Side-chain changes in a minibinder against an ABM domain-containing protein

The target was an ABM domain-containing protein from Actinomycetes.

Target sequence: MSTERHIAIAQYRVKAGGEEKFKDVLRQHSATLRALGLITERPVEVFLGTERKLEGPFFVEIFEWAGGEEAVGLAHTHPQVTALWETIGELCEPRGGKPMFEFVGVAPLSLS

Starting minibinder: SFWTEEHYALSERELWRIYRRVRAEYFRAYEAAGPGNGERRREILREAVAFSEEFFAFLDEYLRRRRQ

Folding the sequences together gives this model.
Amino acid sequence: MSTERHIAIAQYRVKAGGEEKFKDVLRQHSATLRALGLITERPVEVFLGTERKLEGPFFVEIFEWAGGEEAVGLAHTHPQVTALWETIGELCEPRGGKPMFEFVGVAPLSLS
Amino acid sequence: SFWTEEHYALSERELWRIYRRVRAEYFRAYEAAGPGNGERRREILREAVAFSEEFFAFLDEYLRRRRQ
């Protein structure tokens, strides 16, 4: 059975003024995922970004799921993770017709 | 769909409580199936992800309506 690595790109539209609390919640998020064995040893990367024609804090978090489908599913069920997602949801907002947060799954491509 | 028009009358915090309760049920079902029943476990996890996707879509529309 093949194991598929799955990199997540999480995008968060954070309410103005909530940036510091949101950063604290993201620290808890990555620490929790790691403690539960749901992400690999790949460093979690966090970026502050901008969206064309949209004002408001925008954050990107990139991490790699351990074990792909099972790790993703466990994160969606685990009470410690979903509690953090509730806090994240309270700090985020839909903006410009886009959702408050979303996860996009990617895989590396070789262009050589 | 699990989420209906009646749910729009609830507070955001009540919606999150419902979400957490259903997710906890999925977690317990996953644990109860045991590691020897991998097919059942994968089915449970797929359903949990689908439920989350439905909730987040519903929550986005819920919040959009309240901004009007």
């Amino acid at each position: 059975m093949s194991t598929e690595r799955h990199i997540a790109i999480a995008q968060y539209r954070v309410k103005a003024g909530g940036e510091e609390k949101f950063k604290d919640v993201l620290r808890q998020h990555s620490a929790t995922l790691r403690a539960l064995g749901l992400i690999t040893e790949r460093p979690v990367e966090v970026f502050l970004g901008t969206e064309r024609k949209l004002e408001g804090p925008f954050f990107v978090e990139i991490f790699e799921w351990a074990g792909g489908e099972e790790a993703v599913g466990l994160a969606h069920t685990h009470p410690q993770v979903t509690a953090l997602w509730e806090t994240i949801g309270e700090l985020c907002e839909p903006r410009g017709g886009k959702p408050m947060f979303e996860f996009v799954g990617v895989a590396p491509l070789s262009l050589s | 769909s699990f989420w209906t028009e009646e749910h729009y009358a609830l507070s955001e915090r009540e919606l999150w409580r419902i979400y957490r309760r259903v997710r906890a049920e999925y977690f317990r079902a996953y644990e109860a199936a045991g590691p020897g029943n991998g097919e059942r476990r994968r089915e449970i996890l797929r359903e949990a992800v689908a439920f989350s996707e439905e909730f987040f879509a519903f929550l986005d529309e819920y919040l959009r309506r309240r901004r009007q």

All structures were computer models, and all effects on binding were predicted from them, not measured.

The first variant, E12V+W16F, had a predicted consequence for complex formation: a loss. Binder W16, in helix 2, had rested against target W85 and E86, whereas the smaller phenylalanine reached only E86. Position 12 went from marginal contact to nothing steady, and binder S52 lost its hydrogen bond to target H76. The broad tryptophan ring probably covered this patch better. The starting sequence remained the working design.

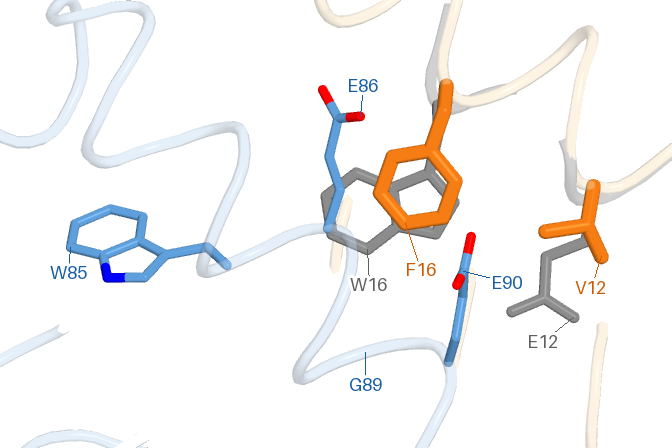
W16F and E12V near target W85, E86, G89 and E90, with old side chains gray, new ones orange and target residues blue. In every panel, a dashed line is a polar contact in that particular model; only those that persist from model to model count as bonds in the text.

When W16R+R23N was applied, binding was predicted to weaken. Binder R16 formed a salt bridge with target E90 and a hydrogen bond to the E86 backbone, but left W85. The short N23 gave up arginine's contacts with target H76 and T77 and touched T82 instead. The new polar contacts apparently did not repay these losses, and the variant was dropped.

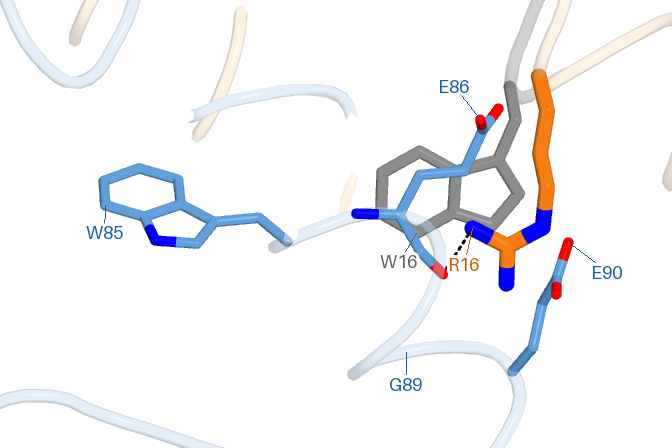
W16R beside target W85, E86, G89 and E90.

D60N+R67Q, in helix 3, appeared highly beneficial to predicted binding and became the working design. Binder N60 kept aspartate's contact with target P99 and its hydrogen bond to the M100 backbone. Q67 exchanged a salt bridge with target E93 for a hydrogen bond to the P94 backbone, while binder R23 shifted its hydrogen bonding from target H76 to T77 and T82. Neutral amides may suit this proline-rich loop, although neither change was tested alone.

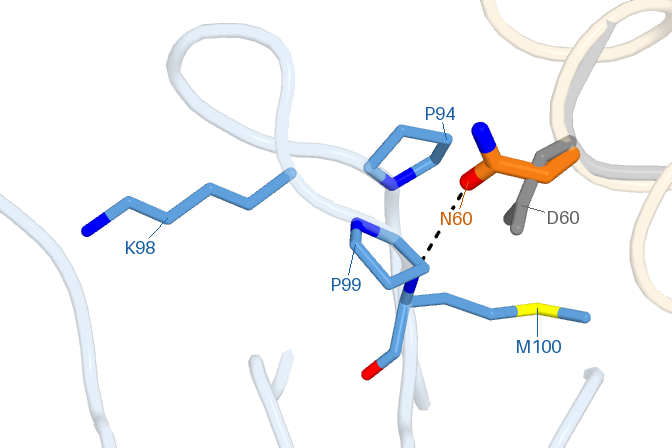
D60N beside target P94, K98, P99 and M100.

With L45S+L63M swapped in, the binder ended up much weaker in the prediction. Binder L45, in helix 3, had lain across target E70, G73 and L74, but serine touched only G73. Methionine at 63 preserved the contacts with target P94 and M100, so lost nonpolar packing at 45 was the likelier cause. Both leucines were retained.

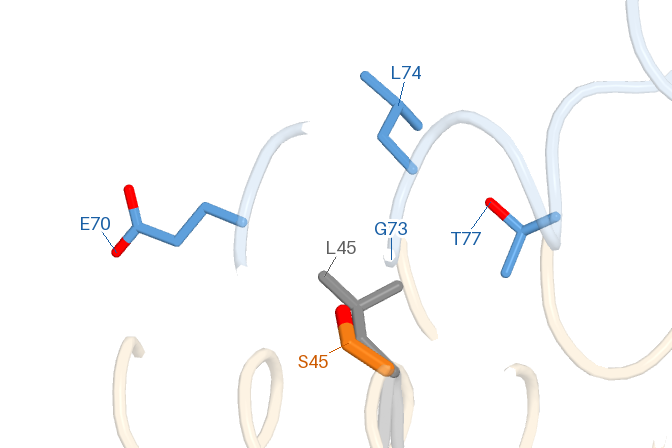
L45S beside target E70, G73, L74 and T77.

In the F27I+L63G variant, the modelled hold on the target was far weaker. Binder F27 had spanned target T77, H78 and P79, of which isoleucine kept only T77. Glycine at 63 scarcely reached target P94 and left M100, as did binder L59. Glycine also tends to destabilize helices, which may have compounded the thinner packing. Neither change was kept.

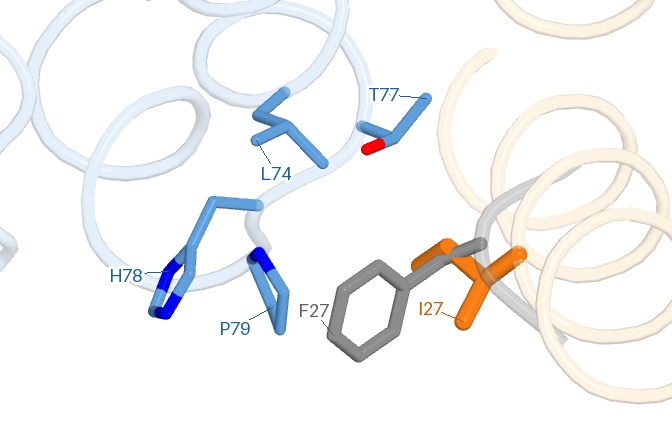
F27I beside target L74, T77, H78 and P79.

For F27R+V49I, the predicted consequence was a gain, and both changes entered the working design. Binder R27 also left target H78 and P79, but unlike isoleucine it added a hydrogen bond to T77. In helix 3, the extra carbon of I49 extended the contact from target H76 to V72 and G73, and binder Y19 now met target T82. The polar bond, the fuller packing or both could have been responsible.

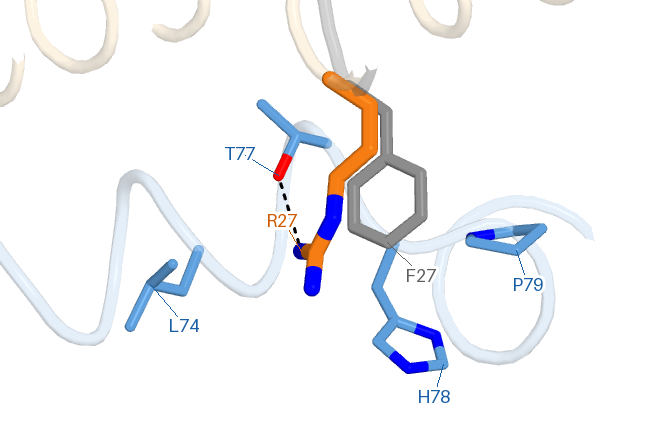
F27R beside target L74, T77, H78 and P79.

Once R20S+Y30L was introduced, the interaction was expected to weaken. Serine at binder position 20 was too short and uncharged to replace the salt bridge with target E86, and L30 only grazed target L74, against which tyrosine had packed. Binder R27 also lost its hydrogen bond to target T77. A new salt bridge between binder R41 and target E70 seemingly fell short of compensating, and the working design stood.

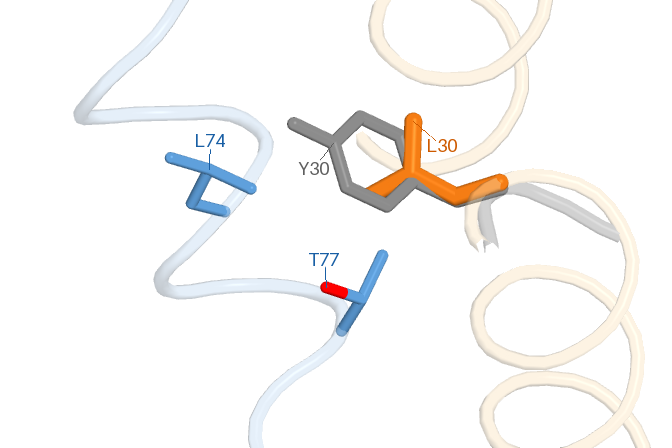
Y30L beside target L74 and T77.

L45T+L63V appeared severely detrimental to predicted binding and was discarded. Like serine before it, threonine at binder position 45 touched target G73 but not E70 or L74. V63 still met target P94 and M100, although binder Q67 no longer packed against P94. The repeated pattern suggested that position 45 needed leucine's nonpolar reach.

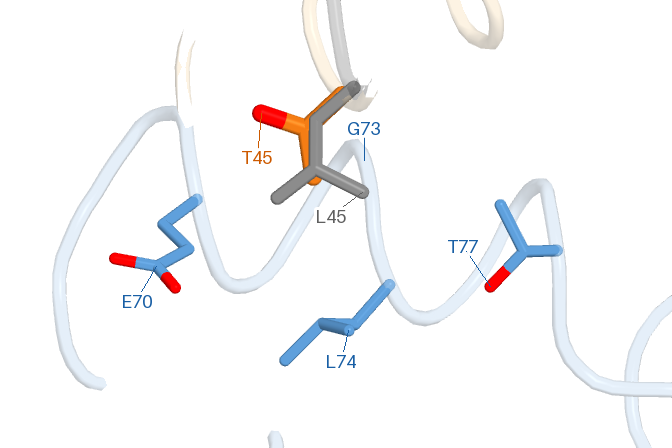
L45T beside target E70, G73, L74 and T77.

Substituting E12M+L63A left the binder predicted to bind about as well as the working design, which was retained. Binder M12 found no stable partner, and even alanine at 63 maintained contact with target P94 and M100. This tolerance of a small side chain at 63 strengthened the inference that position 45 had driven the losses with L45S+L63M and L45T+L63V.

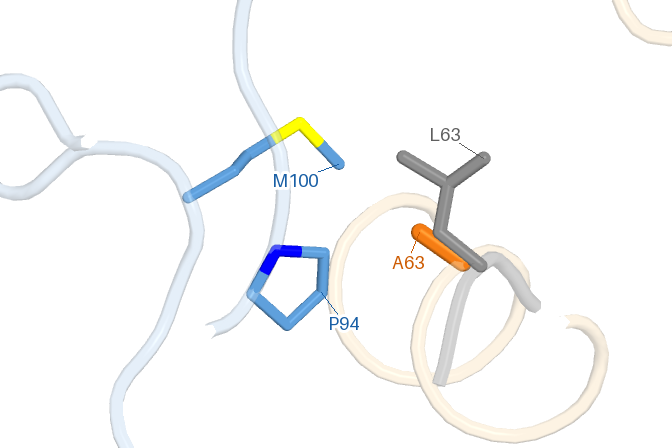
L63A beside target P94 and M100.

In the Y26Q+L59F variant, the computed grip on the target was weaker. Binder position 26 stayed peripheral, and F59 met target M100 just as leucine had. The clearer differences lay elsewhere: binder W16 lost target W85, and binder R23 moved from target T77 toward H76. The local contacts did not explain the result, and the changes were not adopted.

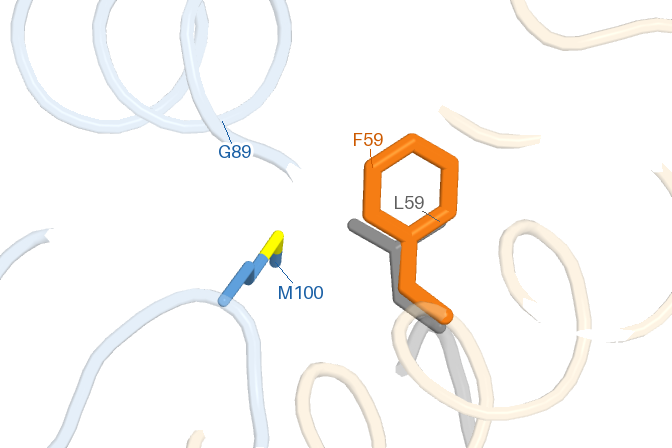
L59F beside target G89 and M100.

The predicted effect of Y19Q+Q67Y on complex formation was a large loss. Binder Y19 had leaned on target T82, and Q67 had both packed against target P94 and hydrogen-bonded to its backbone. Neither replacement made a lasting contact, and binder N60 lost P94 as well. The ring and the amide thus seemed suited to their existing sites, where they remained.

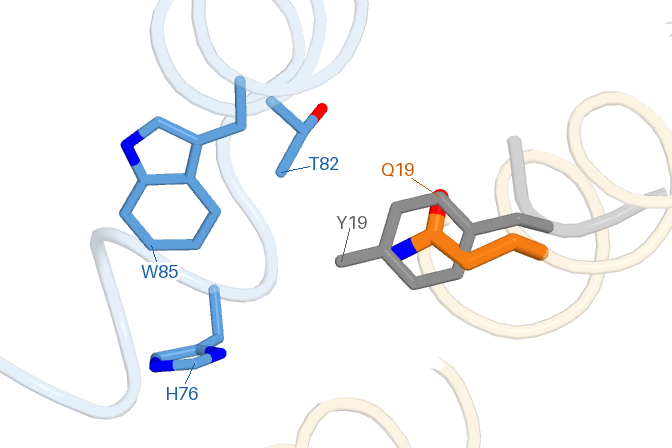
Y19Q beside target H76, T82 and W85.

When F56Y+N60Q was applied, binding was predicted to weaken sharply. Binder Y56 still packed against target F101, but Q60 kept only target P99, losing P94 and the hydrogen bond to the M100 backbone. Aspartate and asparagine had both made that bond, so glutamine was plausibly one carbon too long. Binder W16 and Y19 also lost target W85 and T82, respectively. The variant was set aside.

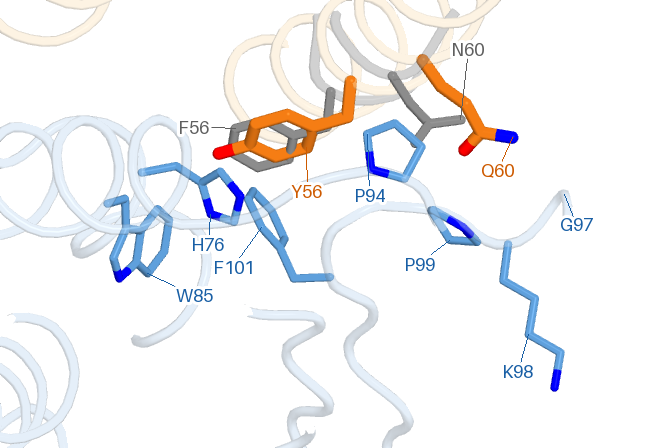
N60Q and F56Y with target H76, W85, P94, G97, K98, P99 and F101.

R42Q+A48I appeared strongly detrimental to modelled binding and was not carried forward. Binder position 42 had no steady target contact in either form, while I48 pressed against target H76 and T77, which alanine had only brushed. Meanwhile, binder Y19 lost target T82, and binder R23 lost target P79 and its bond to the T77 backbone. The added bulk may have crowded the interface and displaced helix 2.

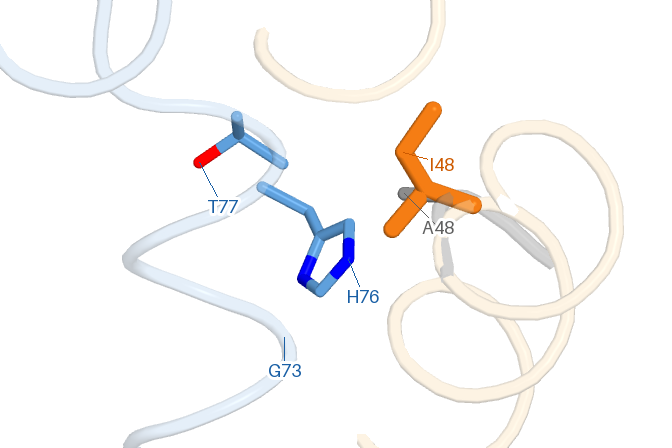
A48I beside target G73, H76 and T77.

With E12S+R23Q swapped in, the design ended up a stronger predicted binder and became the working design. Binder S12 made no steady contact, and Q23 touched only target H76, surrendering arginine's contacts with T77, P79 and T82. However, binder R20 now packed against target T82 and hydrogen-bonded to it and to the P79 backbone. The shorter side chain at 23 may have made room for this neighboring arginine.

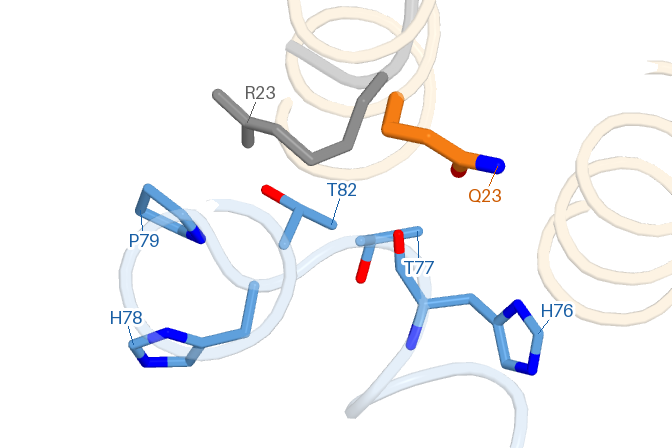
R23Q beside target H76, T77, H78, P79 and T82.

In the Y19H+Q23R variant, the predicted hold on the target was much weaker. The restored binder R23 reclaimed target T77, P79 and T82, while binder R20 lost its new contacts with P79 and T82, consistent with the arginines competing for one site. Binder H19 also failed to maintain tyrosine's contact with target T82, so the loss could not be assigned to position 23 alone. The working design was unchanged.

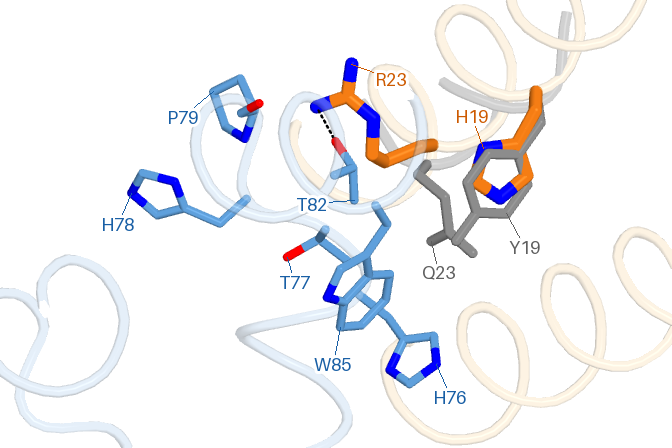
Q23R and Y19H with target H76, T77, H78, P79, T82 and W85.

For S52N+Q67R, the computed consequence for binding was a loss, and the variant was not kept. Binder N52 preserved serine's packing and hydrogen bond with target H76. R67 gave up the contacts with target P94 without recovering the original salt bridge to E93, and binder F56 lost target W85. The result again pointed toward glutamine at 67, although a cost from the larger residue at 52 remained possible.

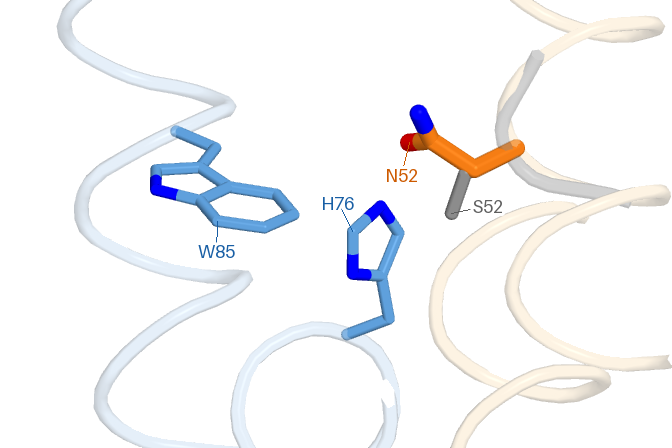
S52N beside target H76 and W85.

The best design overall carried E12S+R23Q+F27R+V49I+D60N+R67Q. It had a confidently modelled interface and was predicted to bind far better than the starting sequence.

Final design: SFWTEEHYALSSRELWRIYRRVQAEYRRAYEAAGPGNGERRREILREAIAFSEEFFAFLNEYLRRRQQ

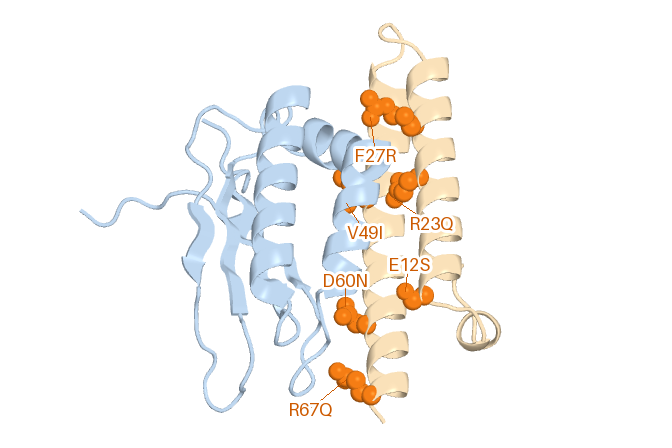
The whole final complex, with the target pale blue, the binder pale orange and side chains that differ from the start as orange spheres.

Taken together, the predictions favored nonpolar side chains in binder helix 3: leucine at 45 across target E70, G73 and L74, isoleucine at 49 against V72, G73 and H76, and phenylalanine at 56 against W85 and F101. At the target's P94 to M100 loop they favored neutral amides that could reach the backbone, asparagine at binder position 60 and glutamine at 67. In helix 2 they favored large aromatics, with binder W16 on target W85 and E86, Y19 on T82 and Y30 on L74. They also favored arginine at 20 for target P79, T82 and E86, glutamine at 23 to leave it room, and arginine at 27 for T77.

The predictions argued against small polar residues at binder position 45, added bulk at 48, a longer amide at 60, glycine at 63, and tyrosine or arginine at 67. Position 12 contributed little contact, and 63 appeared to tolerate alanine. Because every variant combined changes, these preferences for individual positions remained inferences.